Side-chain swaps in a nanobody against a Clostridium GTP-binding protein

A helical lysine is the most distinctive residue at this site on a Clostridium GTP-binding protein. The starting nanobody meets it three ways, with a salt bridge, a tyrosine resting against it and a hydrogen bond to its backbone.

The target sequence is: MSIKLSELKNDDMLLVGENLVISKEDFVKEIKEHEGKEVYTTTEYKASIDAKDMLESAIDCEASNMYEDWEYDVWDDITEEDINELQNVIDRILGESRNIAYIADNKVEIDI

The starting nanobody is: EVQLVESGGGLVQAGGSLRLSCVASGITISGDQLAWYRQPPGNERDWVATIYKGLAIEADSVKGRFTVSRDNAKNTLYLQMNSLEPEDTATYYCWDYDDDIWGQGTLVTVSS

In silico complex, binder last:
Amino acid sequence: MSIKLSELKNDDMLLVGENLVISKEDFVKEIKEHEGKEVYTTTEYKASIDAKDMLESAIDCEASNMYEDWEYDVWDDITEEDINELQNVIDRILGESRNIAYIADNKVEIDI
Amino acid sequence: EVQLVESGGGLVQAGGSLRLSCVASGITISGDQLAWYRQPPGNERDWVATIYKGLAIEADSVKGRFTVSRDNAKNTLYLQMNSLEPEDTATYYCWDYDDDIWGQGTLVTVSS
């Protein structure tokens, strides 16, 4: 599905070429610099990391170095509070960083 | 000598129309990316419209009311301004992206 450049708002974020993300307003100031590039609208994606899933993946990876059923012993010792504390740290880290990716959506039709 | 000269500004009542012209001399604008900007009293210069080859695009605030165009034979850029509002009061400038040349501006005053 494509959408015309004229149908977008000034502050809509565009993916220009492979990895440049700029607003429509910035794009129109320098159209000539981007002639021949594919342009897409974007949607925002906010990163999310589940603490339990992250810990499970790490434990699974380390299990190859340990005795049989070691990972079950570890999980038996993990508390809900442990998971909550880990989740709080993860959420704080993501909230203090650039937590938005711009994912290509619709191809933009540019009539030159 | 290379210059851009705007004309067509003036005092107009809300709801009225004006057509601005920007005549280039010393350069040929064919093939250039051209734009209109405006500077409201006491404010920064704002993008209004851009034209490059077959693409003509206007800012959200003026979309549907203003139309940018050009006549390569006359070496002239135009801005047709319809349904003028007091908020359109500004000095209007033409800009040639390729040569980074600005006109001197033409004042548009829209009274209520």

All structures and binding effects here are predicted from modelled interfaces, not measured. Numbering is sequential along each chain, with no antibody scheme, and residues are the binder's unless marked as the target's. Each candidate modifies the running best, initially the starting nanobody.

Q33→L, K53→Y and A59→S: predicted binding deteriorates sharply versus the running best. In CDR1, Q33 hydrogen-bonds to the backbone of target V28, K29, I31 and K32. In CDR2, K53 forms a salt bridge with target E35, and A59 grazes target N10. The candidate cannot be placed reliably, but leucine has no amide and tyrosine no positive charge, so two polar anchors are probably lost.

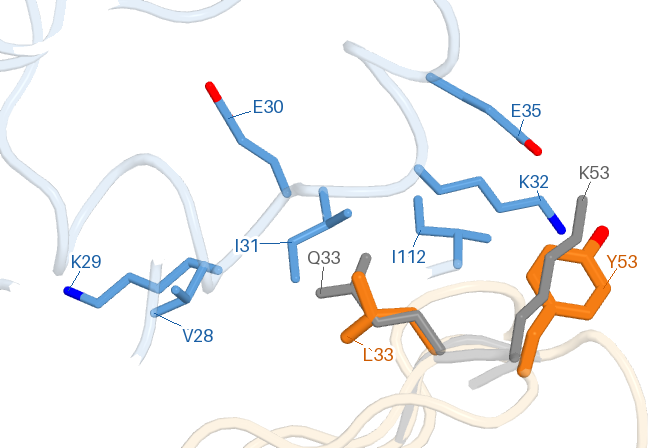
Q33→L and K53→Y overlaid on the earlier pose near target K29, K32 and E35, with old side chains gray, new ones orange and target residues blue. Each close-up shows one of several predicted models, with close polar atoms joined by dashes; the text follows the consensus of the predictions, so the two can differ.

Carrying A59→V and Y97→F, the nanobody is predicted to bind less readily. Y97 in CDR3 lies against target E30 and E33 and hydrogen-bonds to the latter. Phenylalanine keeps the ring but drops the hydroxyl, plausibly a poor trade beside two carboxylates. The new pose is uncertain, and the bulkier V59 could also contribute.

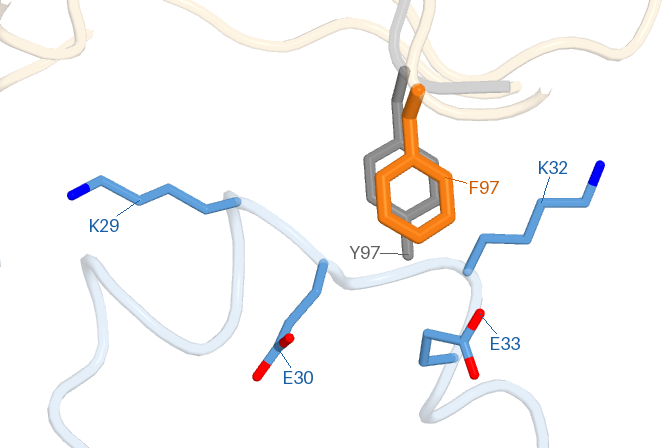
Y97→F beside target K29, E30, K32 and E33.

Our calculations indicate that G54→A with Y97→F disfavors complex formation. G54 in CDR2 only brushes target D111, and the new contacts are unresolved. Two similar setbacks sharing Y97→F point toward the missing hydroxyl, although neither candidate tests that swap alone.

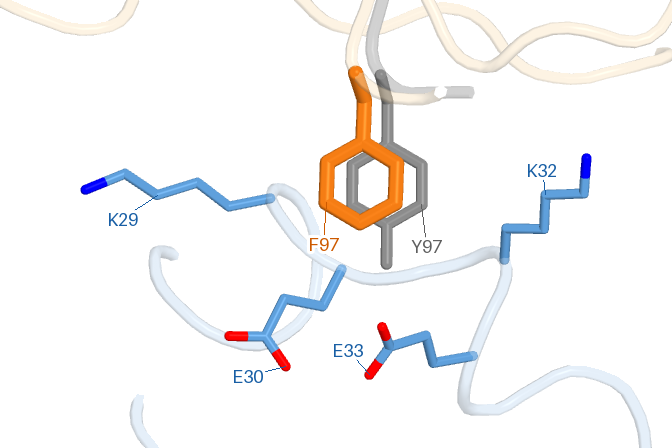
Y97→F near the target glutamates E30 and E33.

For the Y52→D and G54→N candidate, computed binding is far weaker than that of the running best. Y52 in CDR2 rests against target K32, E35 and I112, with a hydrogen bond to the glutamate. No dependable pose emerges, but aspartate would remove the broad ring and bring negative charge toward target E35. The asparagine's share is unknown.

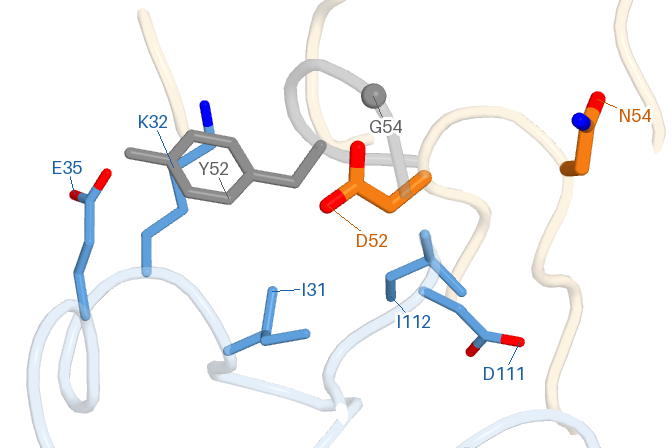
Y52→D and G54→N with target K32, E35, D111 and I112.

With Y52→W, Y97→R and D98→G installed, the nanobody is expected to be a much poorer binder. D98 in CDR3 supplies the salt bridge to target K32, which glycine cannot replace. Both tyrosines also give up the hydroxyls they present to target glutamates. Without a trustworthy pose, these possible costs cannot be separated.

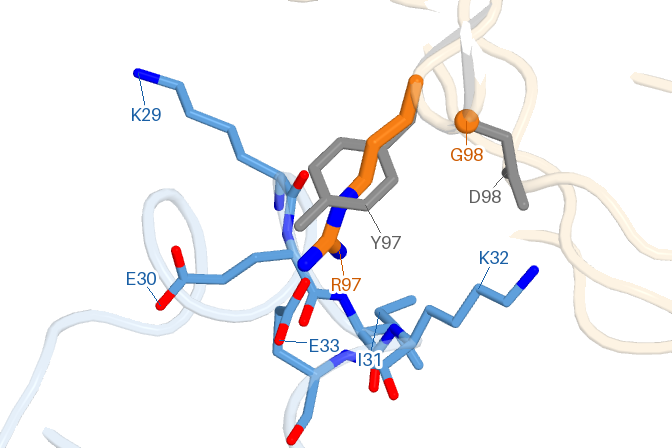
Y97→R and D98→G overlaid on the earlier pose near target E30, K32 and E33.

Together, K53→F, L55→E and Y97→L are predicted to strongly disfavor complex formation. L55 in CDR2 touches target I31 and shares a backbone hydrogen bond with target D111, so glutamate would put charge between a hydrocarbon side chain and an acid. The other swaps remove polar partners for target E35 and E33. This is inference, as the new arrangement is unclear.

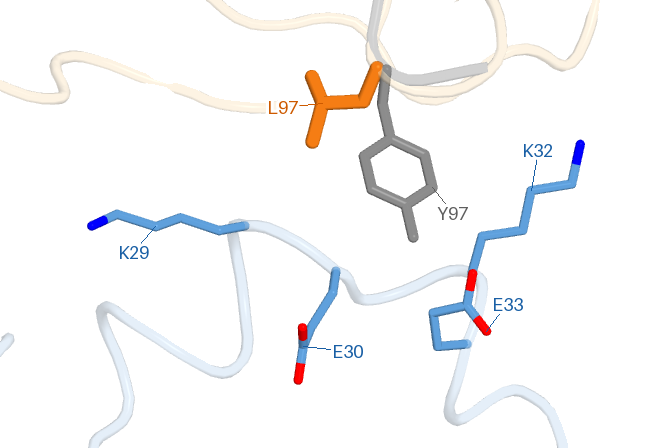
Y97→L overlaid on the earlier pose near target E30 and E33.

Y52→W, L55→V and I57→W: modelled binding falls far below the running best. I57 in CDR2 sits against target L5, S6 and V28. Two tryptophans may be too bulky for this face, while the shorter valine may not reach target I31. No reliable pose is available to check either idea.

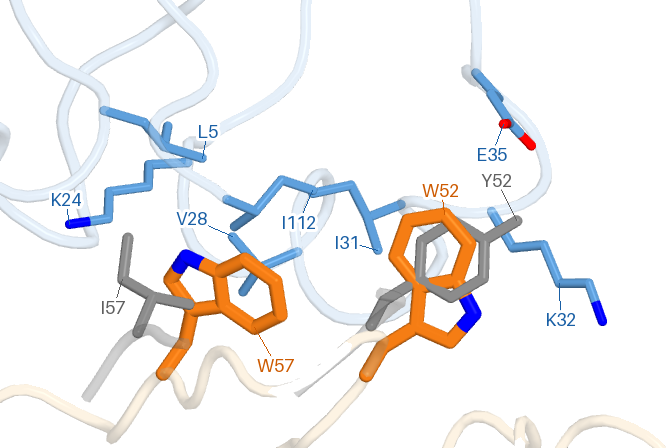
Y52→W and I57→W among target L5, V28, K32 and E35.

Given G54→P, L55→I and I57→M, the nanobody is predicted to bind much less readily, and its placement is uncertain. All three replacements are nonpolar, so shape is the likelier problem. Proline restricts the backbone and isoleucine branches close to it, which could distort the turn that meets target I31 and D111.

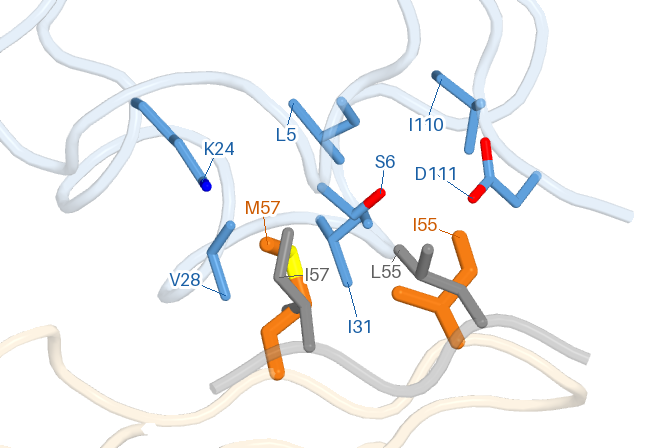
I57→M and L55→I near target L5, V28, I31 and D111.

The calculations indicate that G54→V, I57→W and Y97→K disfavor the complex. Valine adds bulk at the turn, and tryptophan may crowd target L5 and V28. Lysine looks like a natural partner for target E30 and E33, yet any attraction fails to rescue this combination. The new contacts are too uncertain to say why.

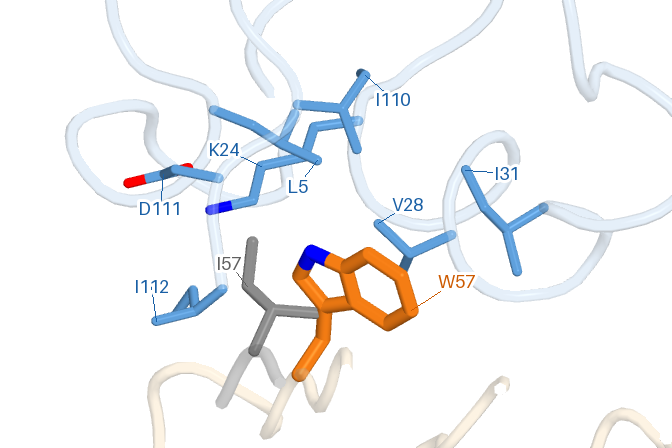
I57→W near target L5, K24, V28 and I31.

For the G31→N and Y97→H candidate, computed binding is stronger than that of the running best. G31 in CDR1 only skims target K32, whereas N31 makes a backbone hydrogen bond with it. H97 stays against target E30 and hydrogen-bonds there instead of to target E33. A compact ring that donates hydrogen bonds may suit this acidic patch, though either swap could drive the gain.

Elsewhere, framework W47 gains contact with target K29 and T50 in CDR2 settles against target V28, while Y52 loses touch with target I112. Both swaps are carried forward.

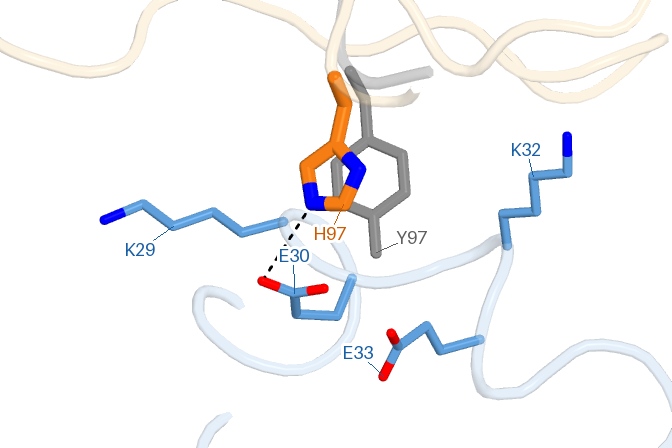
Y97→H beside target K29, E30, K32 and E33.

With N31→D, T50→S and Y52→H in place, a far inferior binder is predicted. Serine lacks the methyl that T50 can offer target V28, and histidine has less surface than Y52 to spread over target I31, K32 and E35. Thinner packing is plausible, but the pose is unresolved, as is the effect of aspartate on N31's backbone bond.

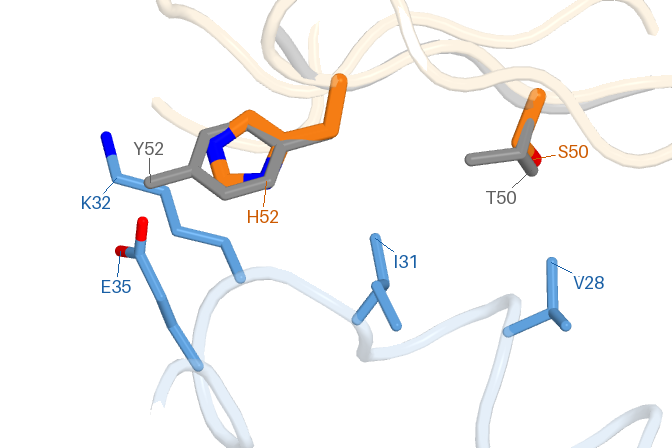
Y52→H and T50→S overlaid on the earlier pose near target V28, I31, K32 and E35.

Y52→L with L55→F is expected to heavily disfavor complex formation. Leucine cannot reproduce the tyrosine's hydrogen bond to target E35, and a rigid phenyl ring may fit poorly where L55 now meets target I31 and I110. The candidate has no clear placement, but a ring at 55 apparently does not make up for one at 52.

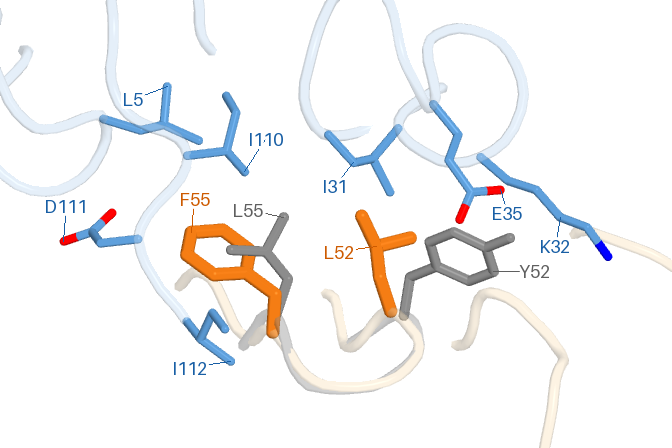
Y52→L and L55→F overlaid on the earlier pose near target I31, E35 and I110.

Q33→F and G54→E: predicted binding drops steeply versus the running best. Q33 here bonds to the backbone of target K29, I31 and K32, which a phenyl group cannot do. Glutamate at 54, where glycine grazes target I112, might also be repelled by the target's acidic tail. Neither explanation has a firm pose behind it.

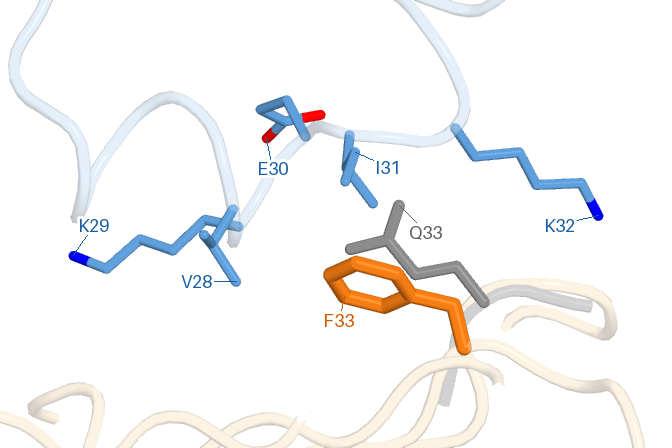
Q33→F along target V28 through K32.

Bearing N31→S, L55→I and D98→G, the nanobody is computed to bind far less readily. Glycine again removes the charge that pairs with target K32, and serine alters another partner of that lysine. Isoleucine changes the shape offered to target I31 and I110. With the pose undetermined, a looser hold on the lysine is only one possibility.

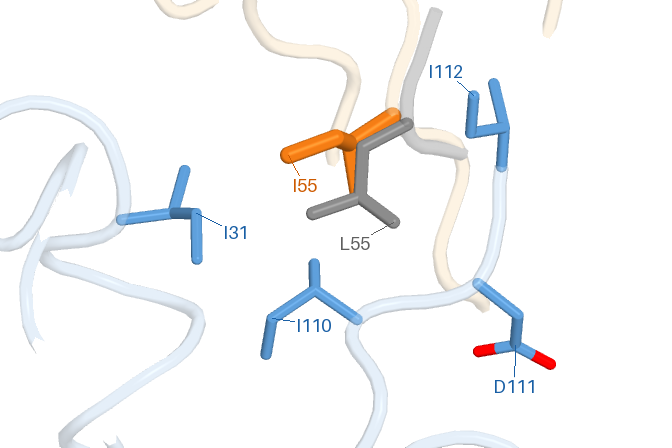
L55→I overlaid on the earlier pose near target I31, I110, D111 and I112.

Our calculations suggest that I57→Y with D98→M greatly disfavors the complex. Tyrosine may be too large where I57 meets target L5 and V28, echoing the tryptophan candidates. Methionine could lie along target K32 but cannot form its salt bridge. The new contacts cannot be read with confidence.

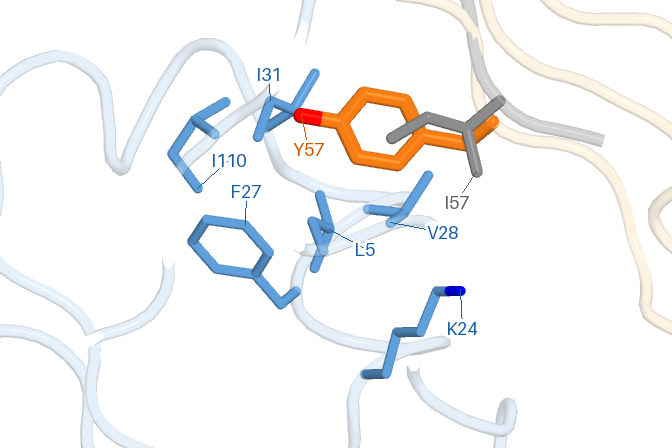
I57→Y overlaid on the earlier pose near target L5, K24, F27 and V28.

For the I57→E and D99→N candidate, predicted binding is stronger than that of the running best. E57 keeps contact with target L5 and V28, touches target S6 and adds a salt bridge to target K24. Its methylenes seem to cover the nonpolar patch while its carboxylate reaches the lysine. Y52 also regains target I112.

Position 99 in CDR3 has no lasting target contact before or after, although removing its charge could matter indirectly. Both swaps join the running best.

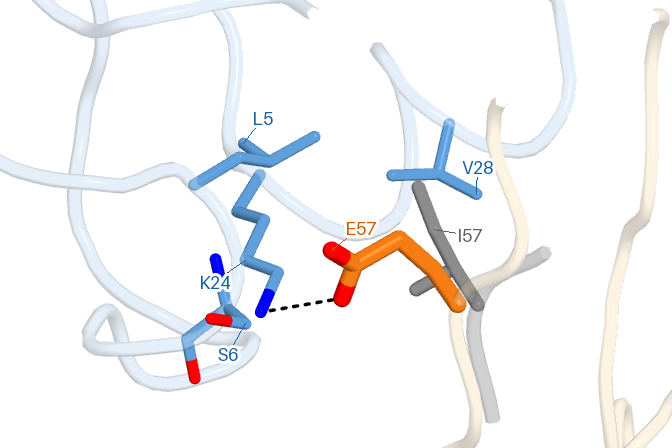
I57→E among target L5, S6, K24 and V28.

With Y52→I and G54→L installed, the nanobody is expected to be a much weaker binder. Y52 now spans target I31, K32, E35 and I112, and isoleucine offers neither its flat surface nor its hydroxyl. Leucine adds bulk near target D111 and I112. The pose is unreliable, but the pattern across candidates makes the lost tyrosine the main suspect.

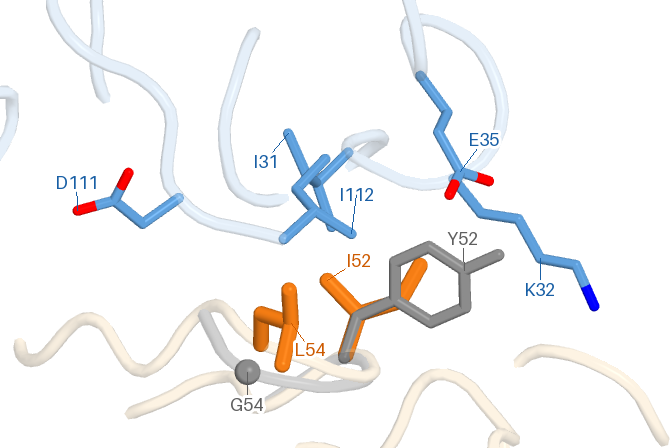
Y52→I and G54→L overlaid on the earlier pose near target K32, E35, D111 and I112.

G54→K with E57→I is predicted to disfavor complex formation. K54 rests against target I112, which glycine scarcely reaches. I57 touches target L5, S6 and K24 but cannot form the salt bridge, a likely cost. Q33 and H97 gain hydrogen bonds to target V28 and E33, respectively, while W47 loses target K29 and T50 loses target V28. The running best is unchanged.

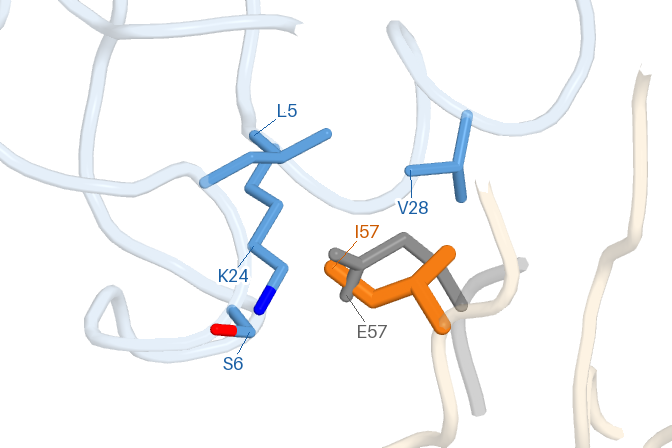
E57→I among target L5, S6, K24 and V28.

Q33→N, G54→K and A59→T: predicted binding improves over the running best. T59 turns a glancing contact with target N10 into a hydrogen bond, and K54 again lies against target I112. The shorter N33 keeps the bond to the backbone of target K29 but gives up those to target I31 and K32, so the contacts show no obvious benefit from that swap.

All three are kept, and none can be credited alone. Since K54 is acceptable here, the previous setback more plausibly comes from losing E57.

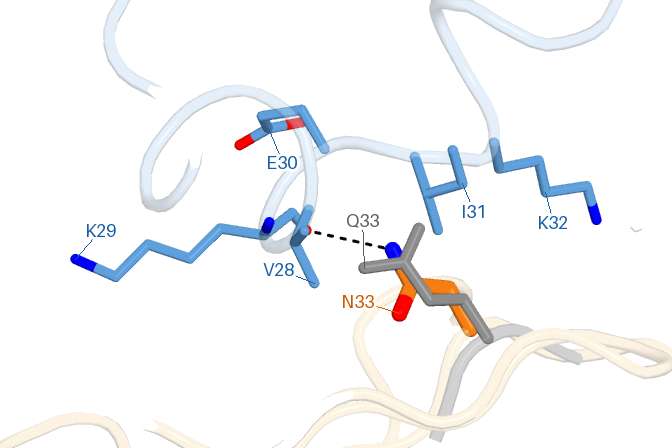
Q33→N along target V28 through K32.

This last candidate is the overall best, combining G31→N, Q33→N, G54→K, I57→E, A59→T, Y97→H and D99→N. It is predicted to bind far better than the start, with moderate confidence in the modelled interface.

Its sequence is: EVQLVESGGGLVQAGGSLRLSCVASGITISNDNLAWYRQPPGNERDWVATIYKKLAEETDSVKGRFTVSRDNAKNTLYLQMNSLEPEDTATYYCWDHDNDIWGQGTLVTVSS

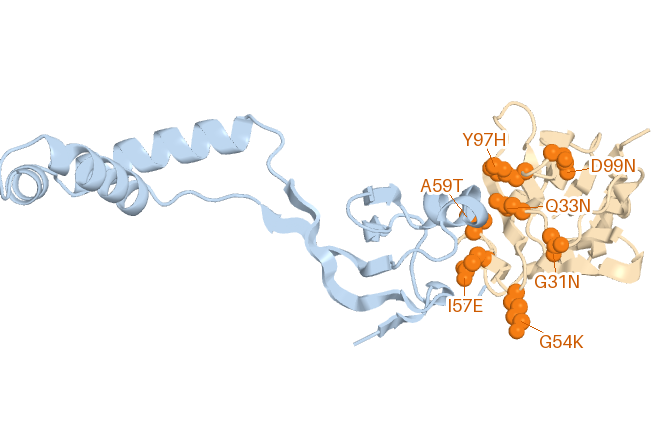
The whole final complex, with the target pale blue, the binder pale orange and side chains that differ from the start as orange spheres.

The predictions favor a CDR2-centered interface with close packing bordered by matched charges. Y52 covers target I31, K32, E35 and I112, L55 meets target I31 and I112, and W47 and T50 rest against target V28. Around them, K53 pairs with target E35, E57 with target K24, and D98 with target K32.

They also favor modestly sized polar groups: an amide at 33 for the backbone of target K29, asparagine at 31 beside target K32, threonine at 59 for target N10, and histidine at 97 for target E30. Lysine fits at 54, while framework D60 and K63 bond to the backbone of target N10 and S6, respectively.

The predictions argue against replacing Y52 or L55, removing the charge at 53 or 98, putting large aromatics at 57, and using purely hydrophobic side chains at 33 or 97. Because every candidate combines swaps, these preferences are inferred from patterns rather than isolated effects.